User: The target is a PH domain-containing protein from Aphanomyces.

Target sequence: MYATIDADELKVRTGMLYKKGKRGLVFGRANWKPRFFVLTSKALRYYASATGSLKGVVDLTACGPHDIQAMPQDCPKTGTSSASIWRIAIQTPTRRFFLAAQTSHDMDAWVHDLVEVTTHGLGCRVEEVEHDITVRRRHAMR

Starting minibinder sequence: MTNEELKEMIRKILEWQPDNFQADQYKELLKQEKKFTPFREGFIRFLYSRAKREYEERQRAKEENQ

Folding the sequences together gives this model.
Amino acid sequence: MYATIDADELKVRTGMLYKKGKRGLVFGRANWKPRFFVLTSKALRYYASATGSLKGVVDLTACGPHDIQAMPQDCPKTGTSSASIWRIAIQTPTRRFFLAAQTSHDMDAWVHDLVEVTTHGLGCRVEEVEHDITVRRRHAMR
Amino acid sequence: MTNEELKEMIRKILEWQPDNFQADQYKELLKQEKKFTPFREGFIRFLYSRAKREYEERQRAKEENQ
């Protein structure tokens, strides 16, 4: 399987972030795991480490810029986890992801790039969705 | 925009950020003869704008430290 540069997918940013695990809490503590993230124009992929296995993919083509939040109110620091307070939320249709950057500067940089990626994806996605919605709206209104 | 205009933006990115982790990606884009899609064009313009802003911030910081 080839990583294709000739697809419309371009790398945007890489780096280590903490990601909240699916279970959310383990023994009353937030389940934060360090991951190596690769942000592209279409997705945010995360790996066990910079050379490690792929652990998951956040499909950003299904997200808009309003789905990216800095310092979300629904992700307070609980207990003594090693994850920082510099939190980022990404809402997808199937899951709400929480990330923690190392510094406020890193958080701002990641949020800015995520907003830009989802803004461009929203433009492309909006064209596809408006076509589908126009057909559905025409049918529904008639 | 034309492919050549977009490639000039990529050359400026490489000039401003010679150690960028994306350098190999940019070099491959410079070799592309097929017309860039509107989606890819938008991301090249985004990457250019980001690189330009970061470069200008570094230049202003140098001037303020005189």
């Amino acid at each position: 399987m080839y990583a294709t540069i000739d697809a419309d997918e371009l790398k945007v940013r890489t780096g280590m972030l903490y990601k909240k695990g699916k279970r959310g809490l383990v023994f009353g503590r937030a389940n934060w795991k360090p991951r190596f993230f690769v942000l592209t124009s279409k997705a945010l992929r995360y790996y066990a480490s910079a050379t490690g296995s792929l652990k998951g993919v956040v499909d950003l083509t299904a997200c808009g810029p309003h789905d990216i939040q800095a310092m979300p109110q629904d992700c307070p620091k609980t207990g003594t986890s090693s994850a920082s307070i510099w939190r980022i939320a990404i809402q997808t249709p199937t899951r709400r992801f929480f990330l923690a950057a190392q510094t406020s500067h890193d958080m701002d940089a990641w949020v800015h790039d995520l907003v830009e990626v989802t803004t461009h994806g929203l433009g492309c996605r909006v064209e596809e969705v408006e076509h589908d919605i126009t057909v559905r709206r025409r049918h529904a209104m008639r | 925009m034309t492919n050549e205009e977009l490639k000039e933006m990529i050359r400026k990115i490489l000039e401003w950020q010679p150690d960028n982790f994306q350098a190999d990606q940019y070099k491959e884009l410079l070799k592309q003869e097929k017309k860039f899609t509107p989606f890819r064009e938008g991301f090249i313009r985004f990457l250019y704008s980001r690189a330009k802003r970061e470069y200008e911030e570094r230049q202003r910081a140098k001037e303020e430290n005189q």

Expert: All structures here are predicted, and the binding outcomes are computed from their interfaces rather than measured.

User: The first step is E28D in the binder. Is complex formation favoured or disfavoured?

Expert: Disfavoured, by prediction, so the starting design remains the parent. The substitution keeps the negative charge of Glu28 in helix 2 but shortens its side chain. Neither design has a reliable placement on the target, so contacts cannot explain the drop.

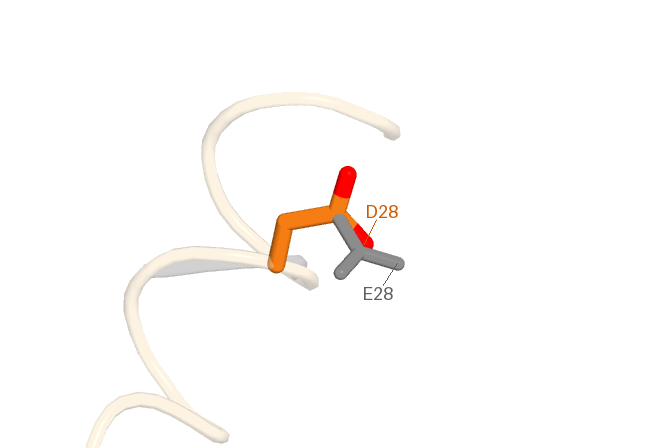
E28D, with the old binder laid onto the new pose, the old side chain gray and the new one orange; target residues, blue in close-ups, are too distant to be drawn here. Throughout, dashed lines are the polar contacts of just the one model drawn; some don't hold up in repeat predictions, and the text doesn't count them.

User: Does R40K strengthen the binder's hold on the target?

Expert: No, predicted binding stays roughly where it was, and the parent is kept. Arginine and lysine both put a positive charge at this position in helix 3, and the binding mode is uncertain with either.

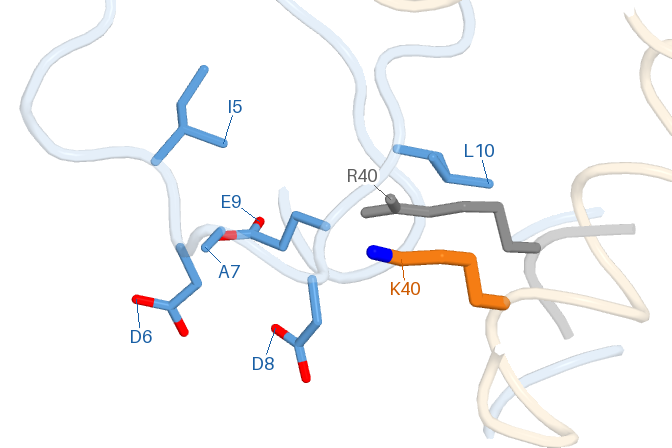
R40K with target residues Ile5 through Leu10.

User: Is F43M something I'd regret ordering, binding-wise?

Expert: No, predicted binding improves greatly, and this becomes the parent. With Phe43 in helix 3, the binder has no dependable placement. With Met43 it settles onto the target, the new side chain resting against target Ser41 and His120. Methionine is hydrophobic but slender and flexible, so it may fit where a rigid ring cannot.

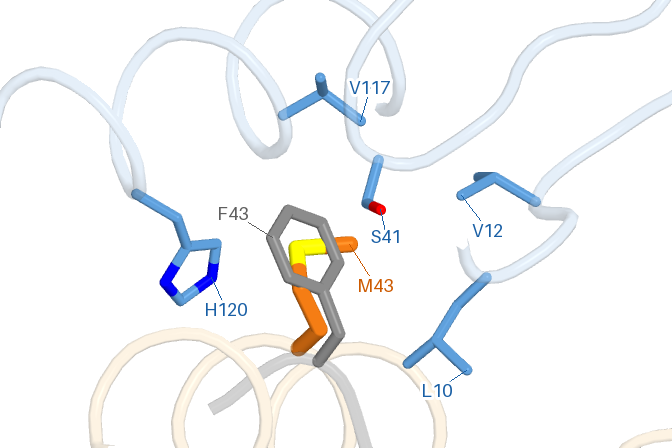
F43M with target Leu10, Val12, Ser41, Val117 and His120.

User: L29I together with R40A would impair recognition of the target. True?

Expert: True, recognition is predicted to suffer badly, so the parent stays. In it, binder Leu29 in helix 2 touches target Leu10, while binder Arg40 lies against target Asp8 and Leu10 and hydrogen bonds to the backbone of Ala7 and Asp8. The variant has no clear binding mode. Isoleucine branches closer to the backbone and alanine cannot supply those hydrogen bonds, so either substitution could be responsible.

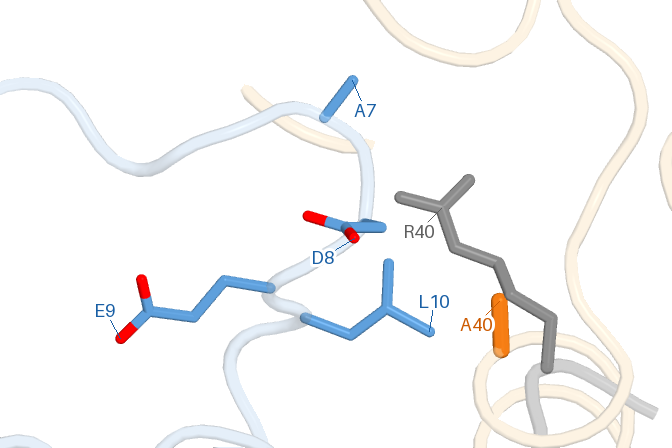
R40A with target Ala7, Asp8, Glu9 and Leu10.

User: Does Q22L tend to improve or spoil binding?

Expert: It seems to do neither in the predictions, and it is not carried forward. Binder Gln22 in helix 2 touches target Lys11 and hydrogen bonds to its backbone. Leucine gives up that bond but contacts both Lys11 and Val12. Elsewhere, binder Phe21 loses contact with target Lys11, and binder Phe39 with target Cys124. The added hydrophobic contact may offset these losses.

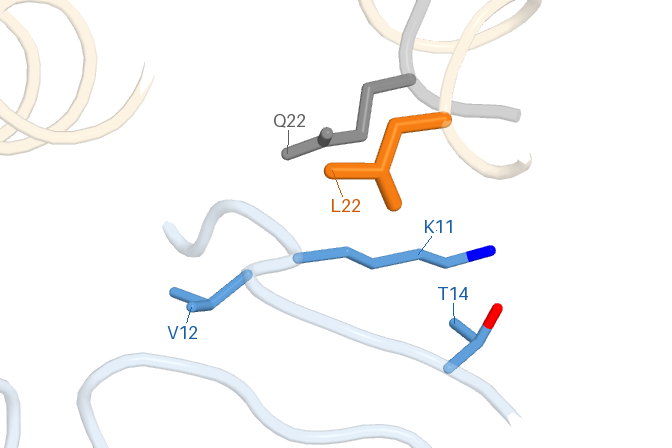
Q22L with target Lys11, Val12 and Thr14.

User: Does R50H leave binding unchanged?

Expert: No, predicted binding falls sharply, and the parent stays. Binder Arg50 in helix 3 forms a salt bridge with target Asp113, lies against Val12 and hydrogen bonds to its backbone, despite the positive target Arg13 nearby. With His50, the binder cannot be placed reliably. Histidine is shorter and mostly neutral, so it probably lacks the reach and charge for these interactions.

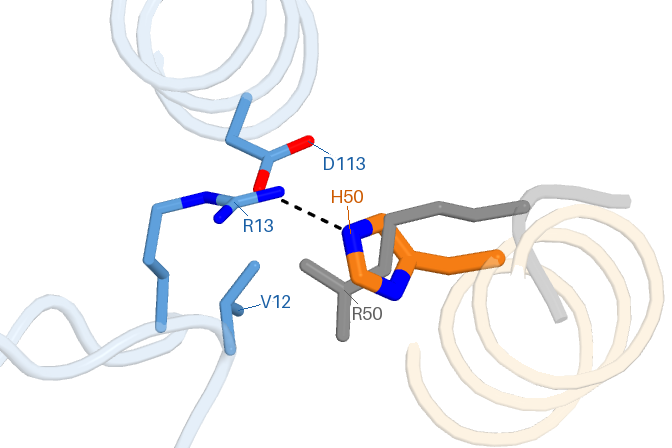
R50H with target Val12, Arg13 and Asp113.

User: Is complex formation favoured or disfavoured by F46M with R50K?

Expert: Strongly disfavoured, as modelled, so the pair is dropped. The parent's Phe46 in helix 3 spreads across target Val12 and the helical residues His112, Asp113, Glu116 and His120, while its Arg50 pairs with Asp113. The variant loses that defined arrangement. Methionine removes a broad aromatic face and lysine reshapes the charged group, but this step alone cannot separate their effects.

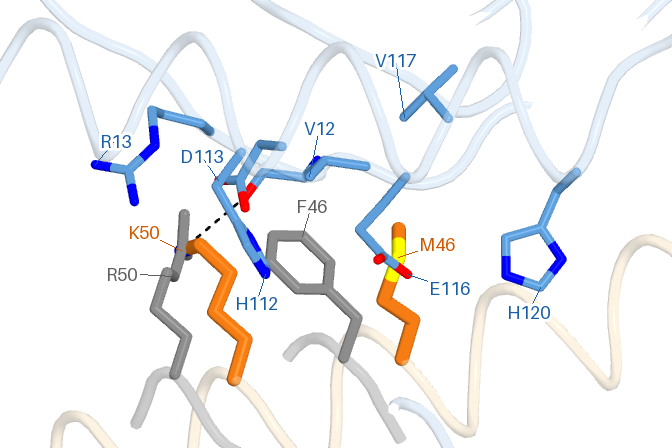
F46M and R50K with target residues including Val12, Arg13, Asp113, Glu116 and His120.

User: Do F21M and F46P together strengthen the binder's hold?

Expert: No, binding is expected to get much weaker, and the parent stays. Binder Phe21, in a loop, lies along target Lys11, Arg13 and Thr14, while binder Phe46 spans target Val12 and the neighbouring helix. No convincing complex emerges for the variant. Both rings are gone, and proline may also distort helix 3 because it lacks a backbone hydrogen bond donor, but neither substitution is tested alone.

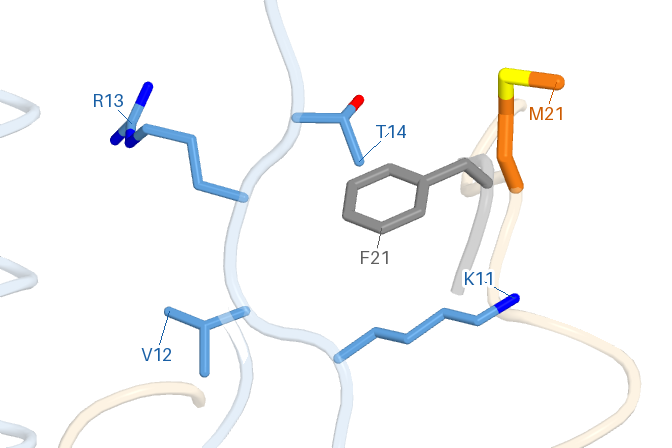
F21M, with the variant laid onto the earlier design's pose, beside target Lys11 through Thr14.

User: Would I regret ordering R50K on its own?

Expert: No, predicted binding improves greatly, making this the new parent. Like arginine, Lys50 forms the salt bridge with target Asp113, hydrogen bonds to the Val12 backbone and sits near Arg13. The gains appear elsewhere: binder Phe21 now touches target Val12, and binder Leu47 reaches target Leu10. The smaller charged group may let these hydrophobic residues settle closer. This also points to F46M as the damaging substitution in the earlier pairing with R50K.

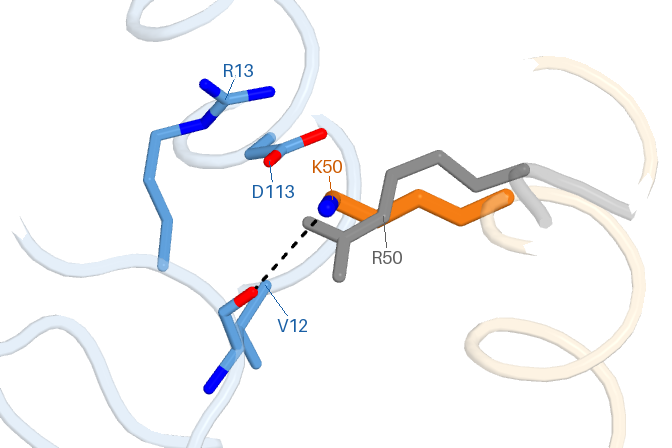
R50K with target Val12, Arg13 and Asp113.

User: F21Y with Q22P would impair recognition. True?

Expert: True, predicted recognition is far poorer, and the parent is kept. Binder Phe21 covers target Lys11 through Thr14, whereas Tyr21 makes no consistent contact. Binder Pro22 still touches Lys11 but lacks glutamine's hydrogen bond to its backbone.

Helix 3 contacts shift too. Binder Phe39 leaves target Ser41 and Lys42, binder Met43 trades packing against target His120 for Leu10, and binder Arg40 gains a hydrogen bond to the target Asp8 backbone. The added hydroxyl, proline's rigidity or both may reseat the binder.

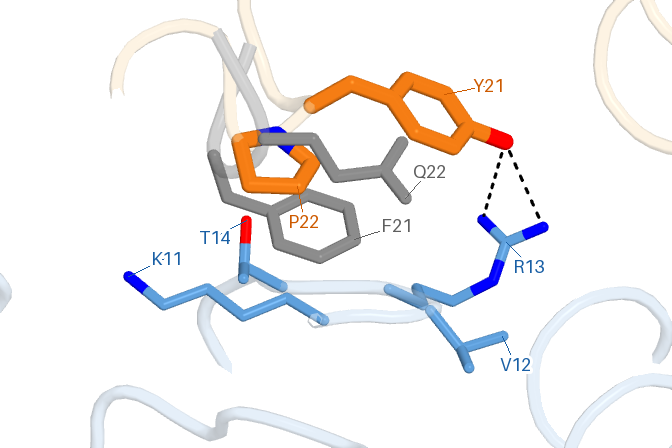
F21Y and Q22P, with the old binder laid onto the new pose, beside target Lys11 through Thr14.

User: Does M43W tend to improve or spoil binding?

Expert: It is predicted to spoil it severely, so the parent keeps Met43. That residue nestles against target Ser41 and His120, and its backbone hydrogen bonds to His120. With tryptophan, the binder's placement becomes uncertain, as it is with phenylalanine here. Both results suggest that this site has little room for a bulky, rigid ring.

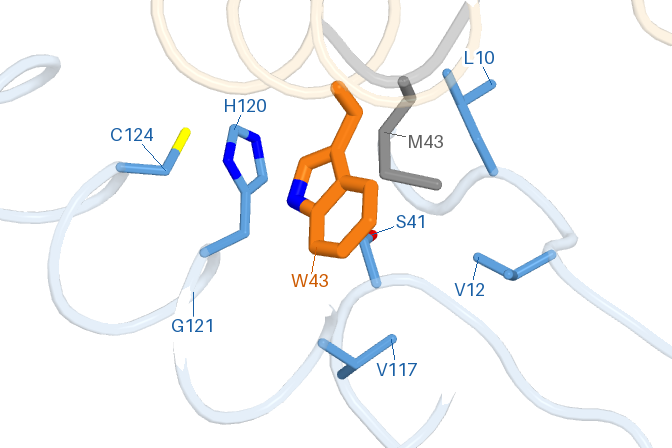
M43W with target residues including Leu10, Val12, Ser41, Val117 and His120.

User: Does R40K with R45K leave binding unchanged?

Expert: No, predicted binding goes up, and both substitutions enter the parent. Binder Lys40 keeps the salt bridge with target Asp8, but gives up arginine's packing against Asp8 and Leu10 and its hydrogen bond to the Ala7 backbone. Binder position 45, also in helix 3, has no lasting target contact with either side chain. Meanwhile, the backbone of binder Phe21 gains a hydrogen bond to target Lys11, and binder Phe39 loses touch with target Lys42. These contacts do not clearly explain the gain, and neither substitution can take sole credit.

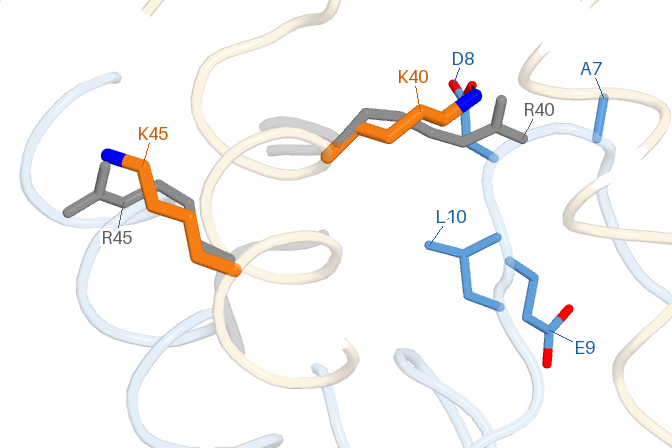
R40K and R45K with target Ala7, Asp8, Glu9 and Leu10.

User: Is complex formation favoured or disfavoured by F39Y?

Expert: Disfavoured in the prediction, so the parent stays. Binder Phe39 in helix 3 rests on target Ser41 and His120. Tyrosine instead touches target Asp8 and Lys42 and hydrogen bonds to Ser41 and its backbone. Binder Lys40 gains a hydrogen bond to the target Ala7 backbone, while binder Phe21 loses its own to target Lys11. The hydroxyl may draw the ring away from His120 at a cost the new bonds do not repay.

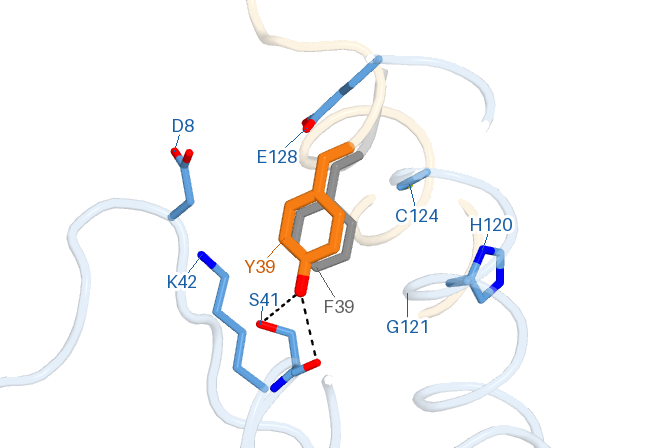
F39Y with target residues including Asp8, Ser41, Lys42 and His120.

User: Does K40H strengthen the binder's hold?

Expert: No, computed binding gets much weaker, and the parent keeps Lys40. Lysine forms a salt bridge with target Asp8, whereas the histidine variant finds no settled position on the target. A short, largely uncharged ring is probably a poor partner for that acidic loop residue.

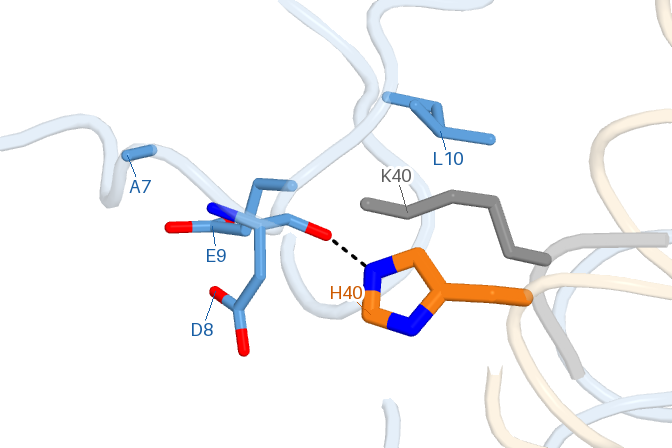
K40H with target Ala7, Asp8, Glu9 and Leu10.

User: Is F21M with L47V something I'd regret ordering?

Expert: Probably; predicted binding gets far worse, and the parent stays. Binder Phe21 covers target Lys11 through Thr14, and binder Leu47 in helix 3 meets the hydrophobic target residues Leu10 and Val12. The variant has no trustworthy binding mode. Methionine lacks the flat ring, while valine is shorter than leucine and less suited to a helix, so either or both could matter.

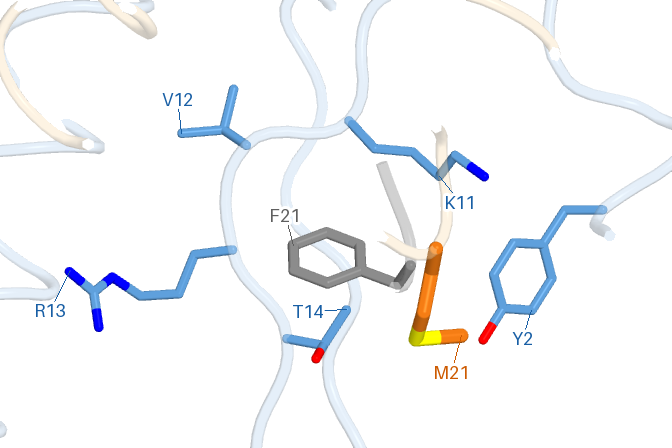
F21M, with the variant laid onto the earlier design's pose, beside target Tyr2 and Lys11 through Thr14.

User: Q25M would impair recognition. True?

Expert: True, recognition is predicted to be heavily impaired, so the parent is kept. Binder Gln25 in helix 2 lies against target Leu10 and Lys11 and hydrogen bonds to the Lys11 backbone. With Met25, the complex is no longer well defined. Methionine is similar in size but has no amide, which suggests that the hydrogen bond matters here.

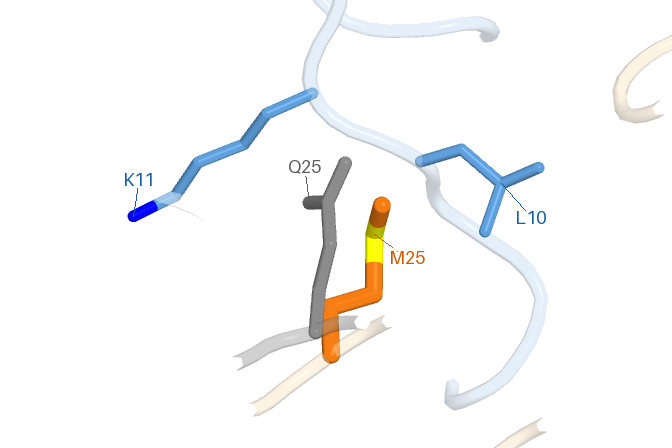
Q25M with target Leu10 and Lys11.

User: Which design is best overall?

Expert: The one carrying R40K, F43M, R45K and R50K. It is predicted to bind far better than the starting design, with a confidently modelled interface.

Final sequence: MTNEELKEMIRKILEWQPDNFQADQYKELLKQEKKFTPFKEGMIKFLYSKAKREYEERQRAKEENQ

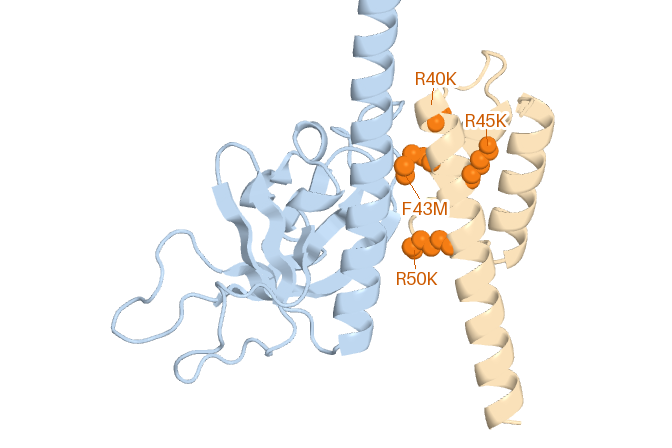
The whole final complex, with the target pale blue, the binder pale orange and the side chains that differ from the start as orange spheres.

User: What does this target want from a binder?

Expert: The predictions favour hydrophobic side chains of particular shapes along binder helix 3: flexible Met43 and aromatic Phe39 against target Ser41 and His120, Phe46 across target Val12, Asp113 and Glu116, and Leu47 on target Leu10 and Val12. Binder Leu29 adds contact with Leu10, and binder Phe21 covers target Lys11 through Thr14. Support for Phe21, Leu29 and Leu47 comes only from contacts and paired substitutions.

Around these, the predictions favour lysines at binder positions 40 and 50, facing target Asp8 and Asp113, with the clearest advantage over arginine at 50. Binder Glu54 pairs with target Arg13, though no step tests it. Binder Gln22 and Gln25 hydrogen bond to the target Lys11 backbone, but only position 22 tolerates the hydrophobic replacement tried.

They disfavour large aromatic rings at binder position 43, histidine at 40 or 50, tyrosine at 39, and methionine at 25 or 46. Proline at 22 or 46 also looks risky, although each appears only alongside another substitution.